Nanobody design against a putative Lactobacillus acetyltransferase

The nanobody covered a surface of helices, strands and loops on a putative Lactobacillus acetyltransferase, mixing aromatic and charged side chains. All structures and binding effects were computed, not measured.

Target sequence: MTELNCRLATEADLAALCQFYQDICAHQKDDQFGADWHWGIYPREKDIAEAIAQKRAVVGIKDGKIASAGILTVGNDPLYSKFAWPTPAEDNEIAVLHLYGVHPSFRRQGLSSVLLTFIRDQAKKLGCKSIRLDSMDGNVPARRLYEKNGWRFVSQETVYYDDIGDCKVDLLELAL

Starting nanobody: EVQLVESGGGLVQAGGSLRLSCVASGIDFSSANIAWYRQPPGNERDWVATIKGGRKVYADSVKGRFTVSRDNAKNTLYLQMNSLEPEDTATYYCWDIWRNIWGQGTLVTVSS

Predicted starting complex, target first:
């Protein structure tokens, strides 16, 4: 019986979680659209280690391997602070989902939504009224995944990243 | 206890430069996600720039003029501000995004 075991990551997971993101970054060259993450710039091992230490990293385990992962923080992202959001909330009631992904080897198995359910429950436990995120414009699979799981499109914005240049991102929010 | 302390503010003429510092205690700054905000006199706080991992993001109003950098040995984040304009006058704050901790601010005044 194969189920996704969802939990917070621990220090014992550091090497595996770093490999998980490295594998996603390496696979992006074969994807038409993706997260546009650059291992060594964002994310880095130090980013992952800090997320684990802060109890912000969540993992979905299948067959002893990390099949999916993300980082959940509390507090509105500065990028988001200048926009009107559907859910009125104070900073300590806003969760933000970062670096959410499914390992390439585990894609197309219906696993993407399972960890999002765990993440929603974690945000509720933290007292949040919403979970906000952004995804690259034209990343249809990501956008459909979030909308299927209750996220609503808010707006599309242009942001400048010094390692990427100008990017269009979709802002989405899940009301809890 | 985690603390962030900004410094380096002062009076500068238009076209001039300043470098602000944000020194952290109680955390390893090399892995922190830090934003710079500013609050012009009588106005709301306005986002300036963010360093997230090794990635830097800038507001349009400062793009090309301001640069964020990090010195891990000194546990310090810098905001290099060039080509300053009177509209850049504000109290500048650093903010640890994921810990939701603010510094106390440092005042920058740009005279025409």
């Amino acid at each position: 019986m194969t189920e996704l075991n969802c939990r917070l990551a621990t220090e014992a997971d550091l090497a595996a979680l770093c490999q998980f993101y490295q594998d996603i970054c390496a696979h992006q060259k074969d994807d038409q659209f993706g997260a546009d993450w650059h291992w060594g710039i964002y994310p880095r091992e130090k980013d992952i280690a800090e997320a684990i230490a802060q109890k912000r990293a969540v993992v979905g385990i299948k067959d002893g391997k990390i099949a999916s992962a993300g980082i959940l923080t509390v507090g509105n992202d500065p990028l988001y602070s200048k926009f009107a959001w559907p859910t009125p909330a104070e900073d300590n009631e806003i969760a933000v989902l970062h670096l959410y992904g499914v390992h390439p080897s585990f894609r197309r198995q219906g696993l993407s939504s399972v960890l999002l359910t765990f993440i929603r429950d974690q945000a509720k436990k933290l007292g949040c009224k919403s979970i906000r995120l952004d995804s690259m414009d034209g990343n249809v699979p990501a956008r459909r995944l979030y909308e299927k799981n209750g996220w609503r499109f808010v707006s599309q914005e242009t942001v400048y990243y010094d390692d990427i240049g100008d990017c269009k991102v979709d802002l989405l929010e899940l009301a809890l | 206890e985690v603390q962030l302390v900004e410094s380096g503010g002062g009076l500068v003429q238009a076209g001039g430069s300043l470098r602000l510092s944000c020194v952290a205690s109680g955390i390893d700054f090399s892995s922190a996600n830090i934003a710079w905000y500013r609050q012009p006199p009588g106005n709301e706080r306005d986002w300036v720039a963010t360093i997230k991992g090794g990635r830097k993001v800038y507001a349009d109003s400062v793009k090309g003029r301001f640069t964020v950098s990090r010195d891990n040995a000194k546990n310090t984040l810098y905001l290099q501000m060039n080509s300053l304009e009177p509209e850049d006058t504000a109290t500048y704050y650093c903010w640890d995004i994921w810990r939701n901790i603010w510094g106390q601010g440092t005042l920058v005044t740009v005279s025409s």

Numbering is sequential along each chain, not by an antibody scheme. Every edit was made in the binder, and each mutant was compared with the template, the best design so far.

1. G54R changed a CDR2 glycine that made a backbone hydrogen bond with target I41. The variant gained greatly in predicted affinity and became the template. The arginine formed a salt bridge with target D163 and lay against H38, I41 and Y161. The pose shifted, and binder D28 paired with target R44 and K46 as S30 lost hold of them. Both the new side chain and the repositioning probably helped.

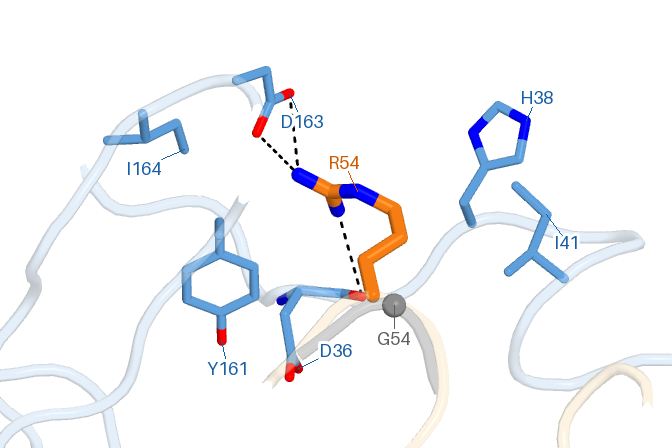
G54R near target H38, I41, Y161 and D163, with the old binder laid onto the new pose (old side chain gray, new orange, target blue). In every panel, a dashed line is a polar contact in that particular model; the description keeps to bonds found in a majority of the models.

2. A35E replaced a CDR1 alanine that grazed target P78. Predicted binding was far lower, and the template stayed. No reliable pose emerged, perhaps because a larger, charged group fitted badly beside the nonpolar proline.

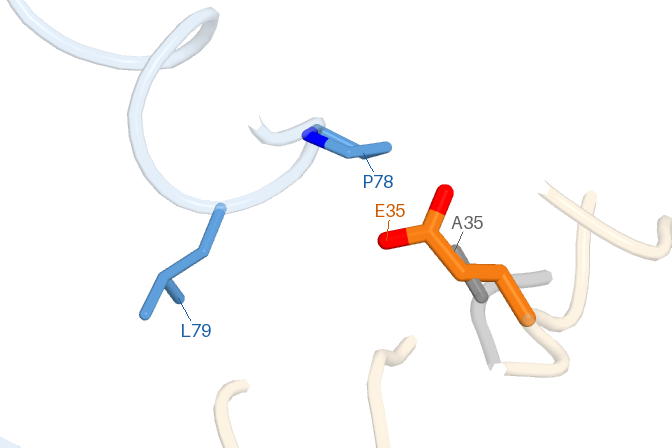
A35E with target P78 and L79.

3. W98T altered a CDR3 tryptophan that rested on target I71, T73 and H98, its backbone hydrogen-bonding to target R56. The edit made the binder much less sticky in the model and was dropped. The complex could not be placed with confidence; threonine was presumably too small to cover that patch.

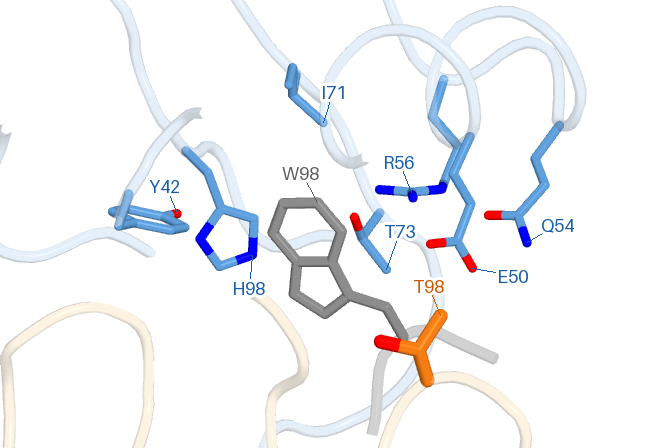
W98T with target I71, T73, H98 and R56.

4. K56T and R99H came together. In CDR2, K56 lay along target Y160, bonded to it backbone to backbone, and paired with D162; in CDR3, R99 paired with target E50. Swapping in both left a far weaker predicted binder with no dependable pose, so neither was kept. Lost charge pairing was a plausible cause, but the edits could not be judged separately.

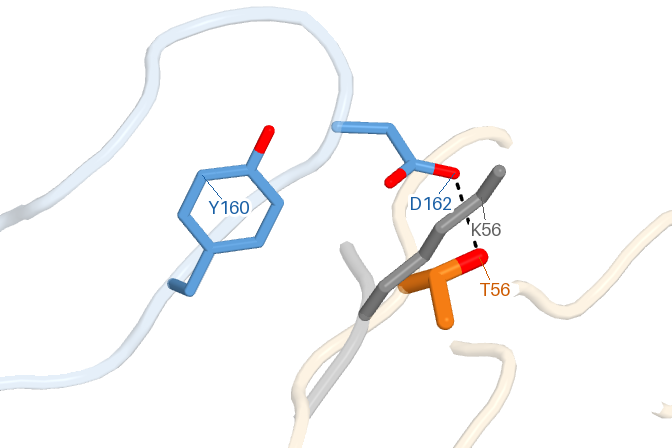
K56T with target Y160 and D162.

5. R55P changed a CDR2 arginine that formed salt bridges with target D36 and D134, leaned on V159 and Y161, and hydrogen-bonded to Y161. The variant lost much of its predicted affinity and was discarded. Its pose was uncertain. Proline lacks arginine's reach and charge, and may also have strained the loop.

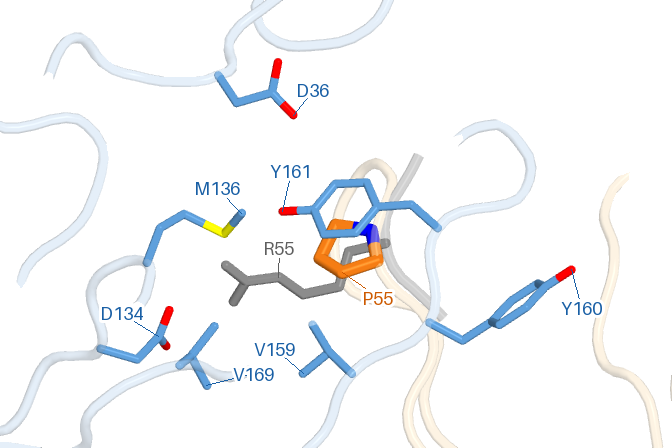
R55P with target D36, D134, V159 and Y161.

6. Y58F removed the hydroxyl from a CDR2 tyrosine that only brushed target K82. Predicted binding was steady, and the template was unchanged. Phenylalanine made the same faint contact, suggesting that the hydroxyl contributed little.

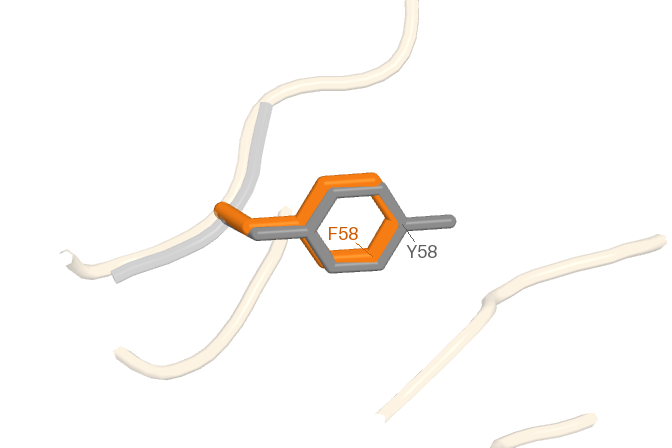
Y58F, with no target residue close enough to draw.

7. N33Y enlarged a CDR1 residue that hydrogen-bonded to target D77. The modelled binder was about as sticky as before, and the edit was not adopted. Tyrosine also bonded to D77 and pressed against it, so either polar side chain apparently served.

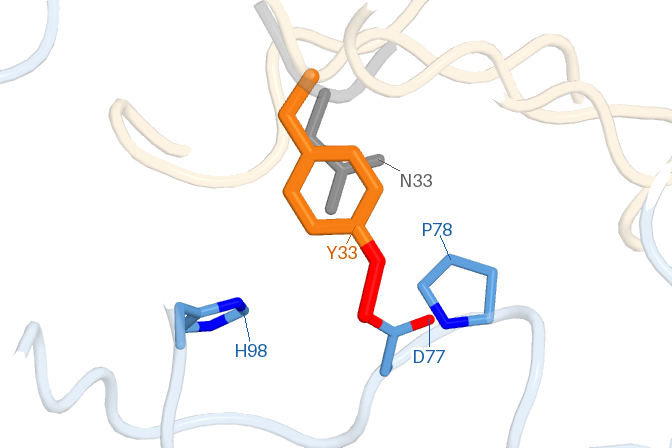
N33Y with target D77, P78 and H98.

8. K52D reversed the charge of a CDR2 lysine that lay on target Y42 and hydrogen-bonded to H98. The swap left a much weaker predicted binder and was set aside. No trustworthy pose was found. Aspartate probably could not span those contacts, and nearby target D77 may have repelled it.

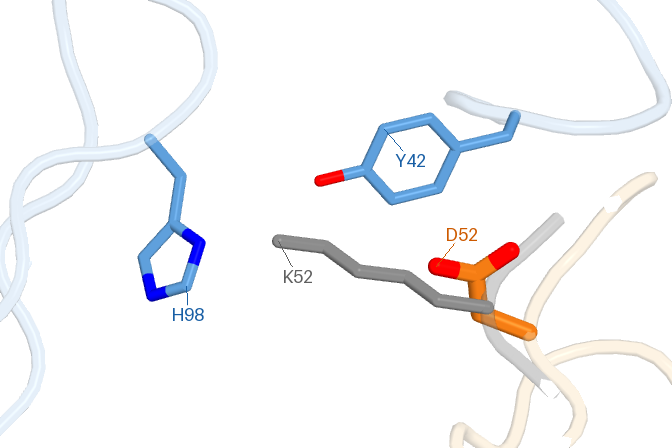
K52D with target Y42 and H98.

9. S31T added a methyl group to a CDR1 serine that touched target R44 and hydrogen-bonded to D47 and the I41 backbone. The variant roughly kept its predicted affinity, so serine stayed. Threonine retained the R44 contact and D47 bond, and rested against D47 while giving up the I41 bond, seemingly an even trade.

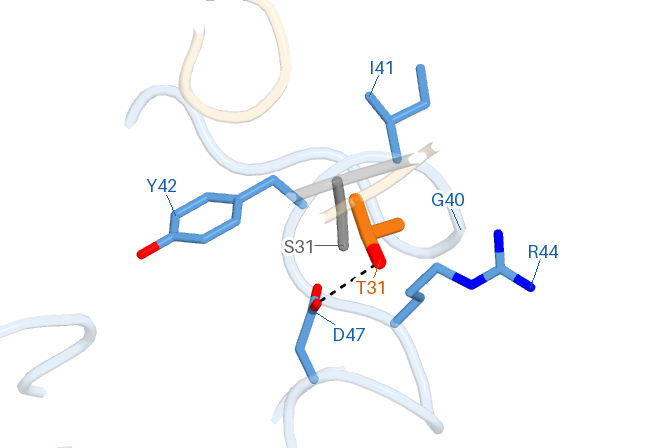
S31T with target I41, R44 and D47.

10. R55E and R99G replaced the arginines paired with target D36 and D134 and with target E50, respectively. Computed binding was far lower, and both edits were dropped. No convincing pose remained. Glutamate facing aspartates was a likely cause, although the share due to R99G was unknown.

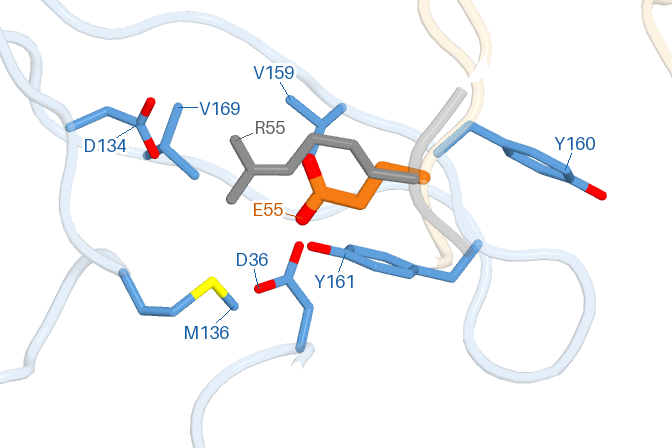
R55E near target D36, D134 and Y161, with the variant laid onto the earlier design's pose.

11. K52S put a small, neutral residue in place of the lysine touching target Y42 and H98. It made the binder far less sticky in the prediction and was not retained. The pose was again unresolved. Since serine fared like aspartate, losing lysine's length or positive charge seemed a better explanation than repulsion alone.

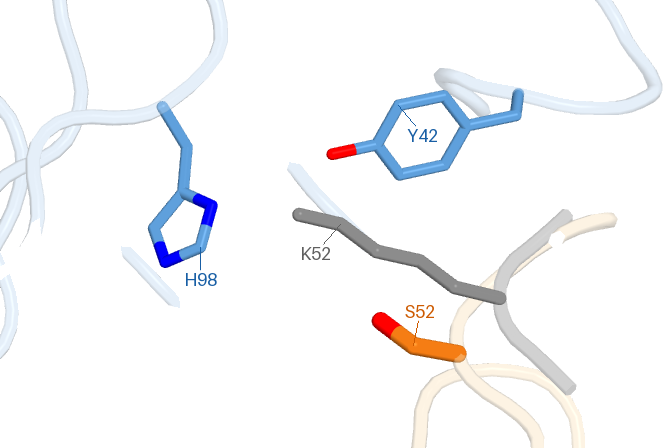
K52S with target Y42 and H98.

12. I97Y changed a CDR3 isoleucine that sat against target P78. The swap gave a stronger predicted binder, which became the template. Tyrosine kept that contact, spread across target T73, G75 and D77, and hydrogen-bonded to T73 and the G75 backbone; binder W98 also reached target E50. A ring with a polar tip appeared to suit this partly polar surface.

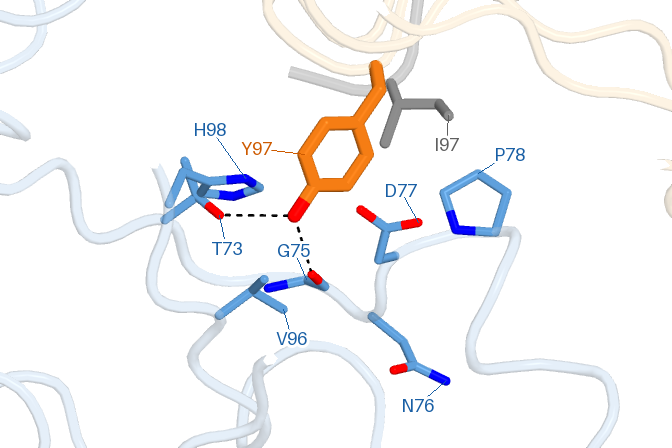
I97Y with target T73, G75, D77 and P78.

13. R55W replaced the arginine that now paired with target D134 and still engaged V159 and Y161. The variant lost heavily in predicted affinity, and the template stood. No credible pose was obtained, suggesting that bulk could not substitute for a flexible, positively charged side chain.

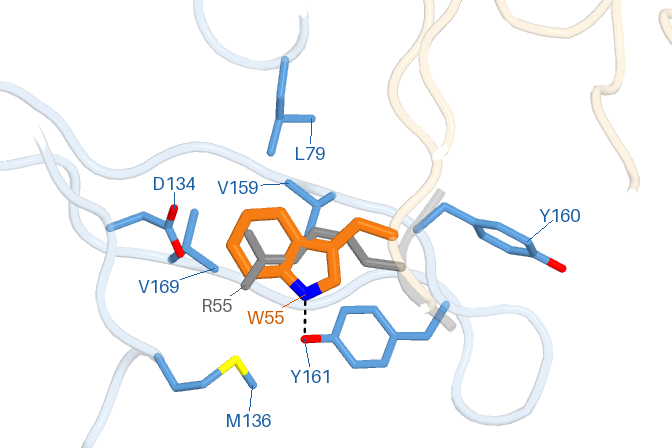
R55W with target D134, V159 and Y161.

14. F29D and A32I both changed CDR1, where F29 bonded to target R44 through its backbone and A32 barely reached target Y42 and D47. Predicted binding was higher, and this mutant became the template. D29 formed salt bridges with target R44 and K46, while I32 nestled against Y42, R44 and D47. Binder S31 lost its hydrogen bonds, but binder S30 and T50 gained bonds to target R44 and the P78 backbone. Charge matching and fuller packing could each have helped; neither edit was tested alone.

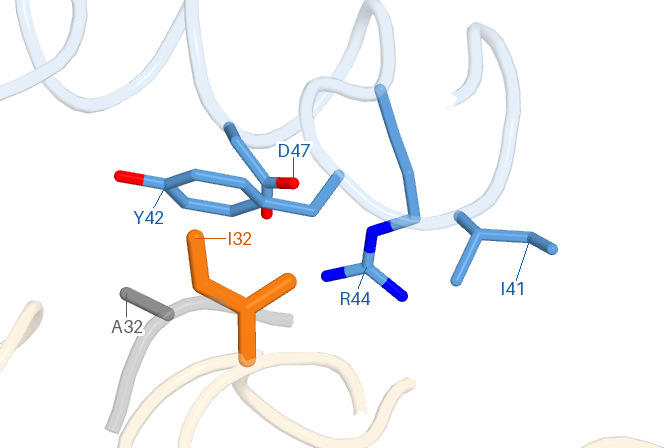
A32I with target Y42, R44 and D47.

15. S30G and Y58I altered a CDR1 serine whose backbone bonded to target R44 and the tyrosine skimming target K82. Together they made the modelled binder less sticky and were not kept. Both local contacts survived, so these did not explain the drop. Elsewhere, binder N33 and T50 lost their bonds to target D77 and P78 while R99 paired with target D47, hinting at an indirect effect of either edit or both.

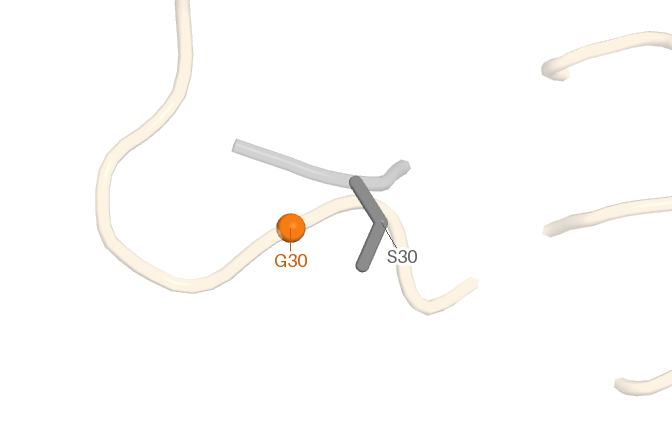
S30G, with no target residue close enough to draw.

16. R55S shortened the arginine that paired with target D134, lay on L79, V159 and Y161, and hydrogen-bonded to Y161. The swap left a far weaker predicted binder and was rejected. Serine kept a hydrogen bond to Y161 but lost the salt bridge and packing, and binder N33 and Y97 lost contacts too. As with the other replacements here, arginine's combined reach and charge seemed to be what was missing.

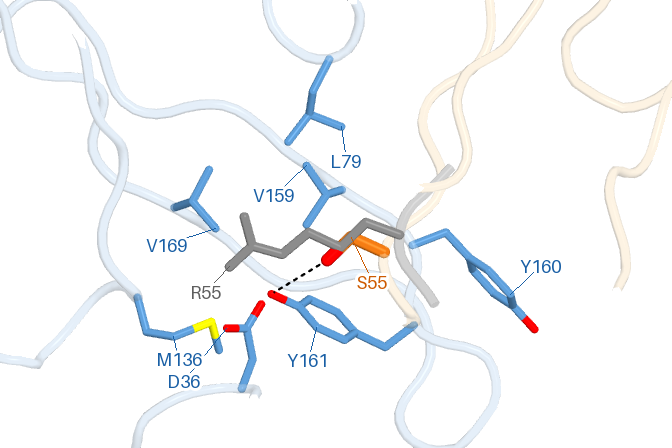
R55S with target L79, V159 and Y161.

The best design was mutant 14, carrying F29D, A32I, G54R and I97Y. It had a confidently modelled interface and far better predicted binding than the starting nanobody.

Final nanobody: EVQLVESGGGLVQAGGSLRLSCVASGIDDSSINIAWYRQPPGNERDWVATIKGRRKVYADSVKGRFTVSRDNAKNTLYLQMNSLEPEDTATYYCWDYWRNIWGQGTLVTVSS

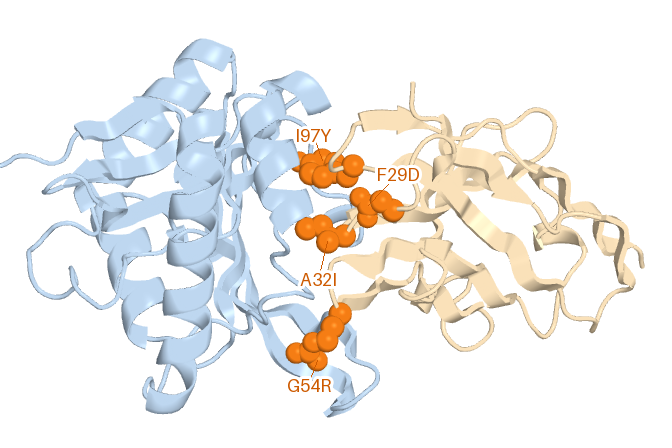
The whole final complex, with the target pale blue, the binder pale orange and side chains differing from the start as orange spheres.

On this target, the predictions favored long, positive CDR2 side chains: binder K52 at target Y42, D77 and H98, R54 at target D36 and D163, and R55 at target D134 and Y161. In CDR3 they favored aromatics, with Y97 along the target stretch from T73 to P78 and W98 over target I71 and H98. In CDR1 they favored, as a pair, acidic D29 facing target R44 and K46 and nonpolar I32 against Y42.

Binder S31T, N33Y and Y58F were tolerated without gain, while K56 and R99 were changed only alongside other edits and remained unproven. The predictions argued against shortening K52 or W98, replacing R55, placing an acid at binder position 35 beside target P78, or combining S30G with Y58I.